Side-chain choices for a minibinder against bacterial cytidine deaminase

The binder covers a surface of bacterial cytidine deaminase formed by the enzyme's N-terminal helix and a neighbouring pair of strands joined by a short loop. Leucine and isoleucine side chains lie there among polar groups. The binder is a 67-residue helical minibinder, and each candidate is compared with the running best, initially the starting design. All structures and binding effects described here are computed, and none is measured.

Target sequence: MAQLDVNTLIGAAIAARNLAYAPYSRFQVGAAVLSSSGRIFSGGNIENASYPLAMCAERVAIYSAYAAGECELQALAVVTPTSDVASPCGACRQVILELAPHARIILLNLTGAIRYTSPNELLPYGFGPAQLNDQ

Starting design: SQELIYRNMFLIYDNKEVSSETKEEMVSLLMNEPSAERVKKLLSMGEKYGFSEEFIENARILIEILQ

At the start, the binder's first helix supplies most of the interface. Its E3 rests on target G112 and A113, while its Y6 hydrogen-bonds to target N7 and lies against N7, I10 and L108. Binder R7 hydrogen-bonds to the backbone of target L110 and leans on T111. Binder F10 meets target I14, R17 and L110, and binder Y13 covers target G11, I14 and A15, with a backbone hydrogen bond to N18. Beyond this helix, binder M31 touches target N7 and T8, and binder N32 touches target L4.

What does M9→W do in the binder's first helix?

Result: Predicted binding is greatly reduced. The methionine only grazes target N7, G11 and I14, and the tryptophan candidate cannot be placed on the target with confidence. A rigid double ring may be too bulky this close to the target helix.

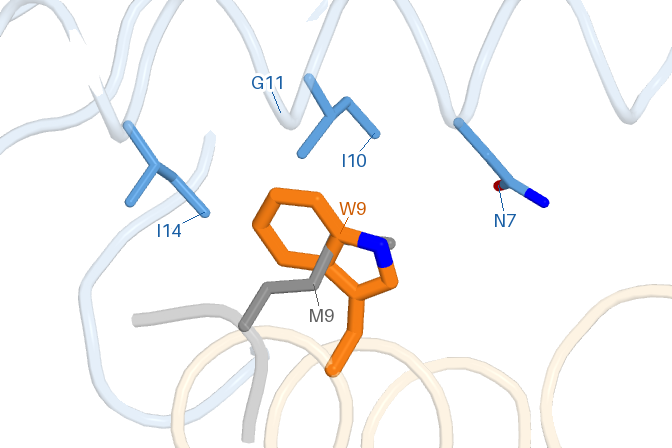
M9→W beside target N7, I10, G11 and I14, with the old side chain in gray, the new one in orange and target residues in blue. Each close-up shows one of several predicted models, with close polar atoms joined by dashes; the description keeps to bonds found in a majority of the models.

How does R7→L, facing the target loop, affect the design?

Result: The replacement is expected to reduce affinity. Leucine's side chain cannot donate the hydrogen bond that arginine gives to the backbone of target L110. That is a plausible cause, although no reliable complex is available to check it.

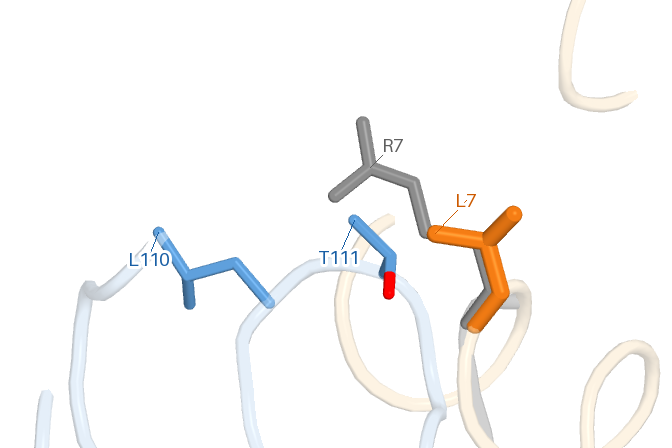
R7→L beside target L110 and T111.

What follows from D14→H, further along the first helix?

Result: This is expected to hurt badly. The aspartate makes only glancing contact with target N18, and the candidate's binding position is uncertain. Histidine removes a negative charge and adds bulk, but the starting contacts do not explain so large an effect.

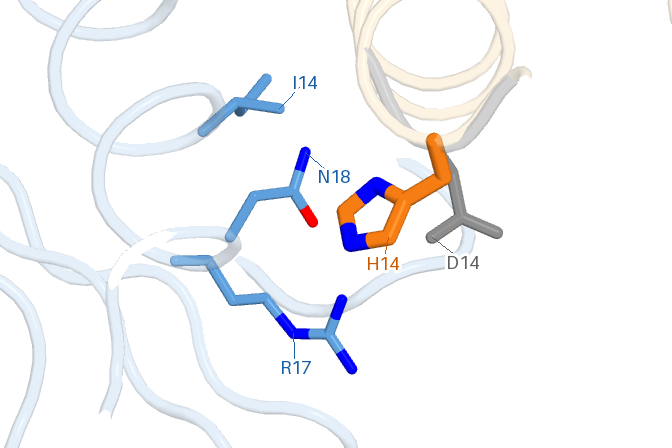
D14→H laid onto the earlier design's pose, with target I14, R17 and N18.

What happens with R7→K, which exchanges one positive side chain for another?

Result: Predicted binding is reduced, and no dependable bound arrangement emerges. Charge alone appears insufficient here. Arginine's longer reach and flat guanidinium group may be better suited to the backbone of target L110.

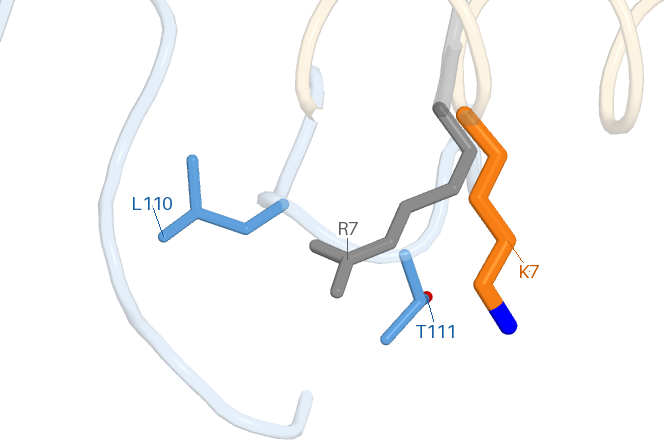
R7→K beside target L110 and T111.

How does E3→F + N32→Y fare, with new rings in the binder's first helix and a loop?

Result: The pair is expected to reduce affinity sharply. Binder E3 lies on target G112 and A113, and binder N32 on target L4, but where the rings would sit is unresolved. This candidate alone cannot separate their effects.

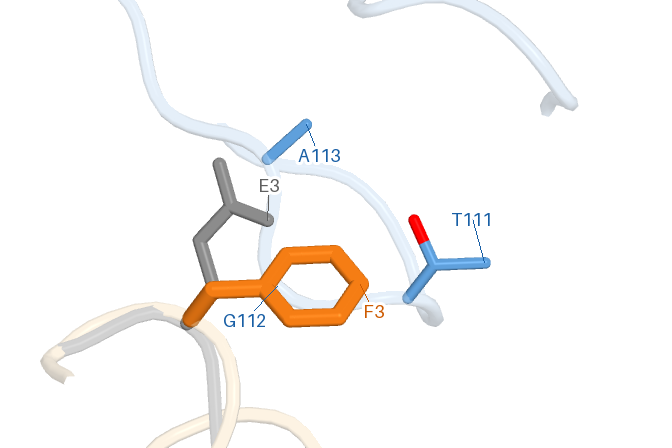
The E3→F replacement of the pair, beside target T111, G112 and A113.

What does Q2→I do at the start of the first helix?

Result: It is expected to hurt. The glutamine just brushes target Q3 and Y116, and the isoleucine candidate has no well-defined place on the target. A polar side chain may suit this edge better, though such light contacts offer little explanation.

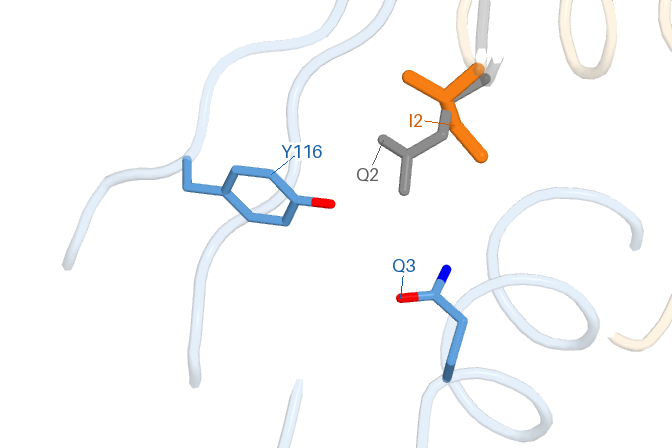
Q2→I beside target Q3 and Y116.

What does E3→F do by itself?

Result: Predicted binding is greatly reduced, with no trustworthy placement. Phenylalanine is therefore enough to cause a large loss, perhaps because a bulky nonpolar ring suits the backbone around target G112 and A113 poorly. The effect of N32→Y remains unknown.

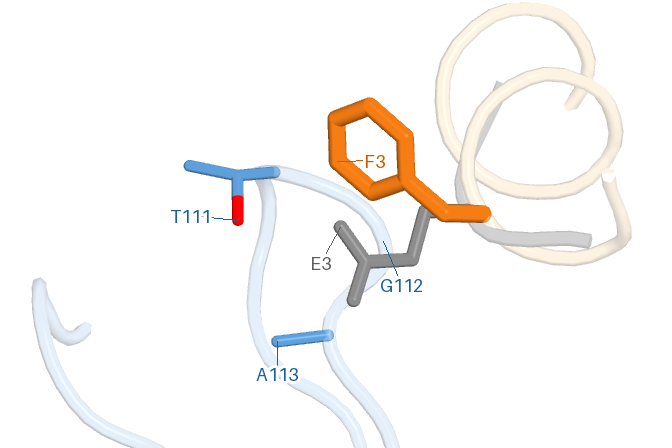
E3→F laid onto the earlier design's pose, with target T111, G112 and A113.

How does the design respond to F10→I, in the middle of the first helix?

Result: Predicted binding is greatly improved, and this candidate replaces the starting design as the running best. Isoleucine keeps the contacts with target I14 and L110 but gives up the ring's contact with target R17. Binder D14 now forms a salt bridge with that arginine and a hydrogen bond to target N18, while binder Y13 loses its backbone bond to N18. The smaller side chain seems to cover the nonpolar patch while leaving room for the charged pair to meet.

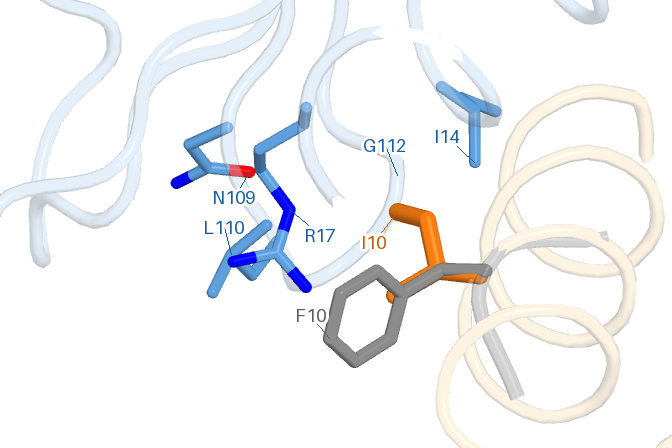
F10→I among target I14, R17, N109, L110 and G112.

What comes of shortening a side chain in the binder's second helix with M31→A?

Result: Predicted binding is essentially unchanged, so the running best keeps methionine. Where methionine rests against target N7 and T8, alanine only skims L4, N7 and T8, and binder Y6 gains a hydrogen bond to target Q3. Either the lost packing matters little or the new bond offsets it.

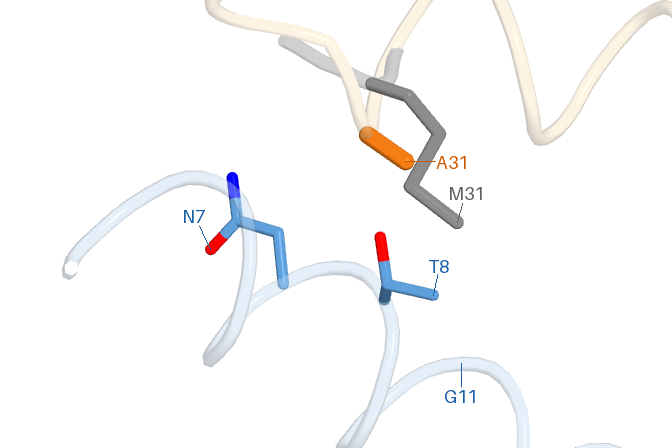
M31→A beside target N7, T8 and G11.

What is the effect of R7→M, a long but uncharged replacement?

Result: It is expected to reduce affinity substantially. Methionine still leans on target T111, but the hydrogen bond to the backbone of target L110 is gone. This suggests that much of arginine's value lies in its polar tip.

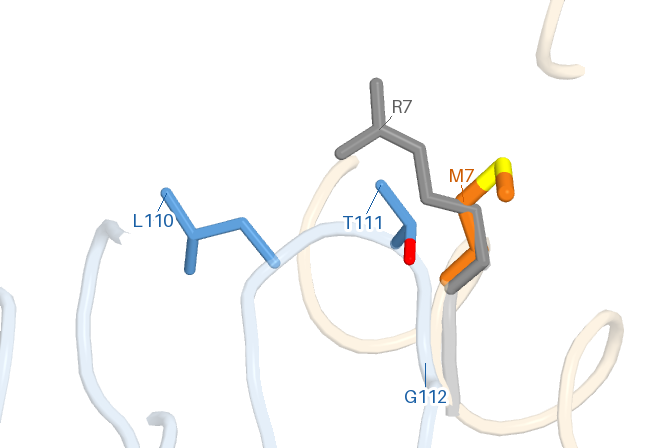
R7→M beside target L110, T111 and G112.

How does M9→N + Y13→G fare opposite the target helix?

Result: Together these are expected to hurt severely. Asparagine touches target I14, as methionine does in the running best. Glycine makes a backbone hydrogen bond to target N18 but leaves I14 and A15 without the tyrosine's cover, and binder M31 loses contact with target T8. The missing ring and glycine's tendency to loosen helices are plausible causes, but neither replacement is tested alone.

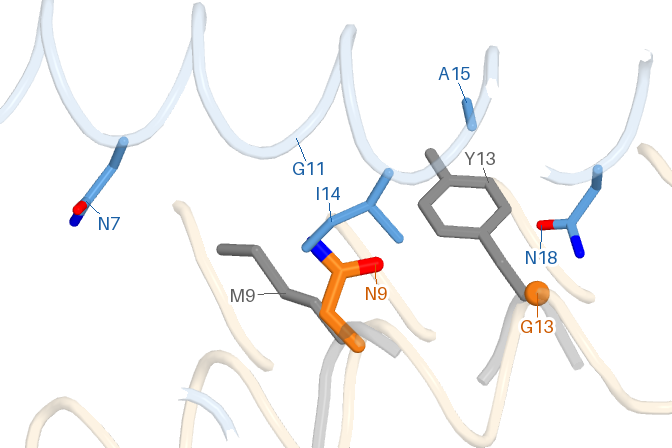
M9→N + Y13→G along target N7, G11, I14, A15 and N18.

What happens when R7→Q offers the target loop a neutral amide?

Result: Predicted binding is reduced. Glutamine keeps the contact with target T111 but not the bond to the L110 backbone. It can donate hydrogen bonds, yet it is shorter than arginine and may not reach.

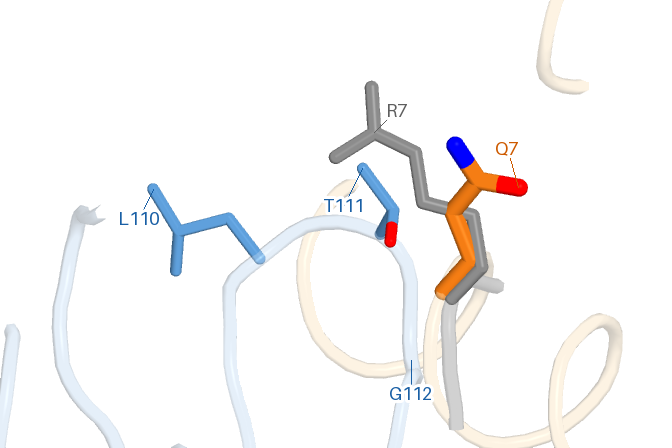
R7→Q beside target L110, T111 and G112.

What does E3→Q + M31→L do, with a replacement in each of the first two helices?

Result: The pair is expected to enhance affinity, and both replacements join the running best. Binder Q3 stays against target G112 and A113 and adds hydrogen bonds to the backbone and side chain of target T111. Binder L31 touches target N7 but no longer T8, and the backbone of binder L30 gains a bond to that asparagine. Unlike glutamate, glutamine can donate as well as accept hydrogen bonds, which may suit the loop, although the gain cannot be assigned to either replacement alone.

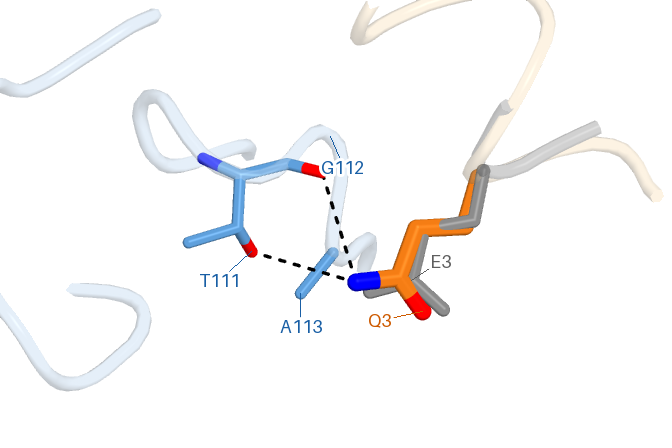
The E3→Q replacement of the pair, beside target T111, G112 and A113.

What follows from K40→E, a charge reversal in the binder's third helix?

Result: Predicted binding is about the same, and the lysine stays. Neither side chain keeps up any contact with the target, which probably explains the indifference.

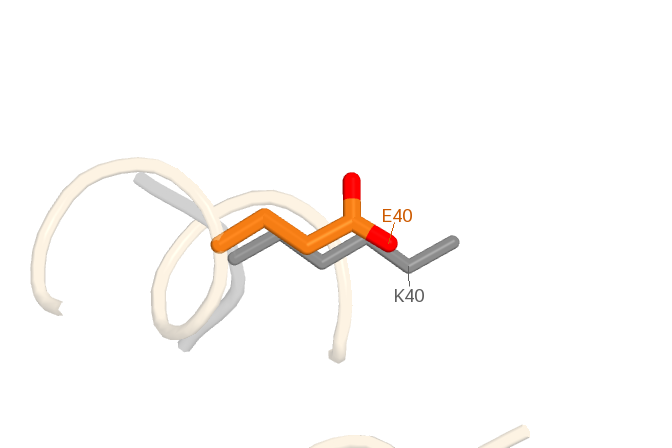
K40→E, with no target residue near enough to be drawn.

How does I10→W + Y13→N affect the design?

Result: This candidate is expected to reduce affinity. Tryptophan leaves target I14, keeps L110 and reaches R17, V79, T80, P81 and N109. Asparagine touches target I14 and hydrogen-bonds to N18 but gives up A15, while binder Y6 gains contact with target G112. The wider reach may not repay the thinner cover on the target helix, though the two replacements cannot be judged separately.

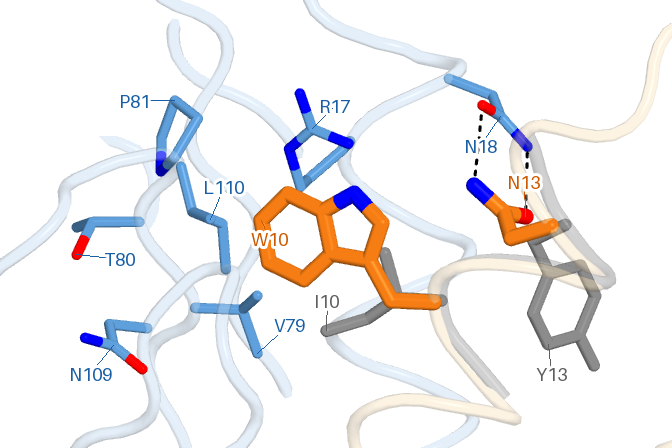
I10→W + Y13→N among target R17, N18, V79, T80, P81, N109 and L110.

What does the shorter, branched side chain of M9→T bring?

Result: It is expected to help, and it is carried into the running best. Threonine rests on target I14 just as methionine does, so the differences lie elsewhere. Binder Q2 and Y6 both gain hydrogen bonds to target Q3, and the backbone bond to target N7 passes from binder L30 to L31. A compact side chain may let the helices settle together more favorably.

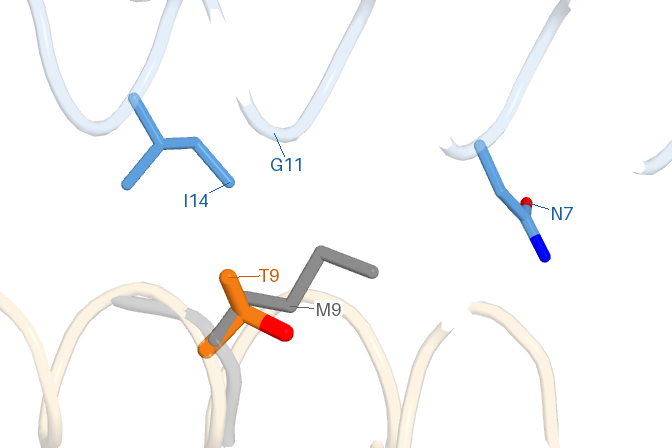
M9→T beside target N7, G11 and I14.

What happens when Y13→L trades a ring for an aliphatic side chain?

Result: Predicted binding is reduced. Leucine still meets target I14 and A15 and adds a backbone hydrogen bond to N18, but binder Q2 loses its bond to target Q3. The local contacts do not explain the drop, though tyrosine's broad ring may seat the helix better.

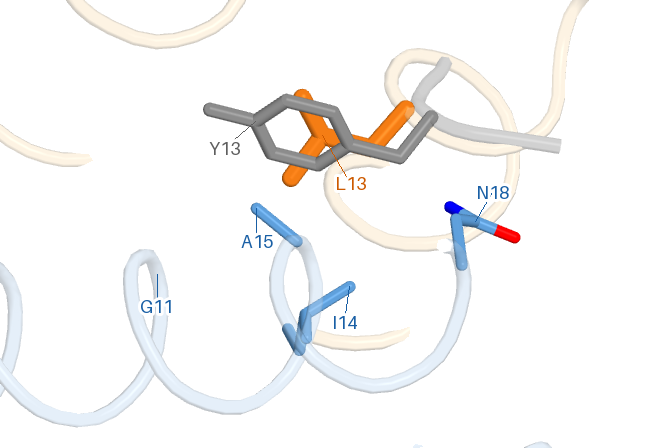
Y13→L beside target G11, I14, A15 and N18.

How does R7→M fare in the present running best?

Result: Once more, it is expected to hurt badly. Contact with target T111 survives, but the bond to the L110 backbone is lost, and binder Q3 also loses its bond to the T111 side chain. Arginine may help hold the nearby glutamine against the loop.

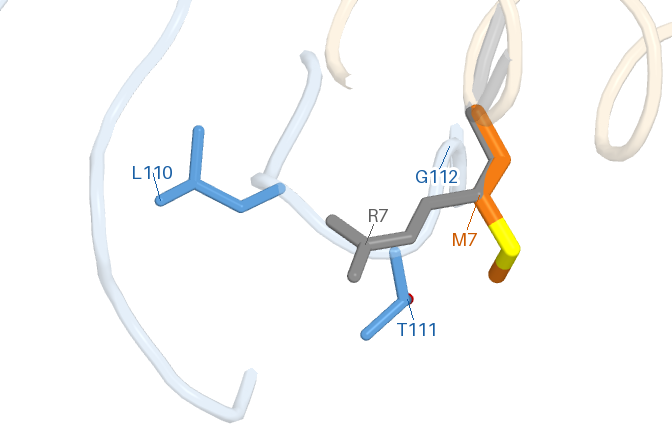
R7→M with target L110, T111 and G112.

What is the effect of Y6→T, where the binder faces both the target's helix and its strands?

Result: Predicted binding is sharply reduced. Tyrosine hydrogen-bonds to target Q3 and N7 and lies on I10 and L108, whereas threonine meets only G112. Binder D14 loses its bond to target N18, and binder L31 its backbone bond to target N7. New contacts from binder Q2 to target N7 and I114, and from the backbone of binder Y13 to target N18, do not compensate. Threonine has a hydroxyl too, but is probably too short to span this site.

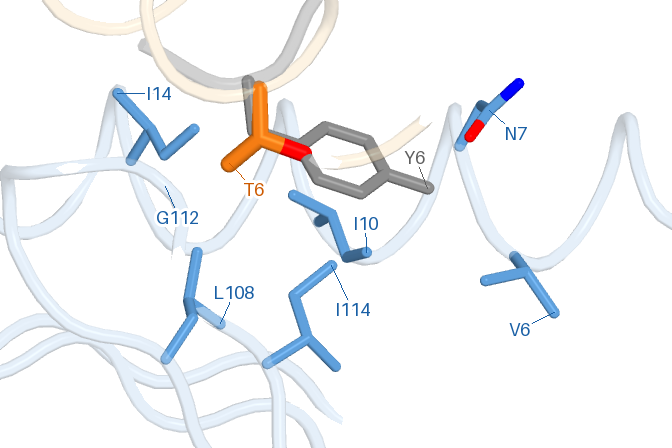
Y6→T among target V6, N7, I10, I14, L108, G112 and I114.

The best design overall carries E3→Q + M9→T + F10→I + M31→L. Its predicted binding is greatly improved over the start, and its interface is modelled with confidence.

Final design: SQQLIYRNTILIYDNKEVSSETKEEMVSLLLNEPSAERVKKLLSMGEKYGFSEEFIENARILIEILQ

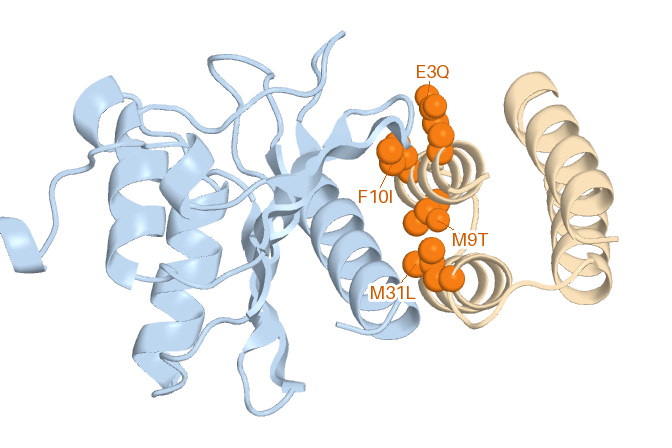
The whole final complex, with the target in pale blue, the binder in pale orange and the side chains that differ from the start as orange spheres.

Against this target, the predictions favor a binder whose first helix carries the interface, with nonpolar contacts along its middle and polar partners around them. Tyrosine at binder position 6 covers target I10 and L108 while bonding to the target helix. Isoleucine at position 10 fits target I14 and L110, and appears to leave binder D14 room to pair with target R17 and N18. Tyrosine is favored at position 13, over target I14 and A15, and compact threonine at position 9. At the target loop, the preference is for arginine at binder position 7, bonding to the L110 backbone. Glutamine at position 3 bonds to target T111, though its benefit is seen only together with leucine at position 31, and glutamine at position 2 suits the polar edge at target Q3.

Binder positions 31 and 40 look more tolerant. The predictions argue against bulky rings at positions 3 and 9, phenylalanine at 10, isoleucine at 2 and histidine at 14. They also disfavor shrinking either interface tyrosine or giving up the arginine at position 7, even for another positive charge.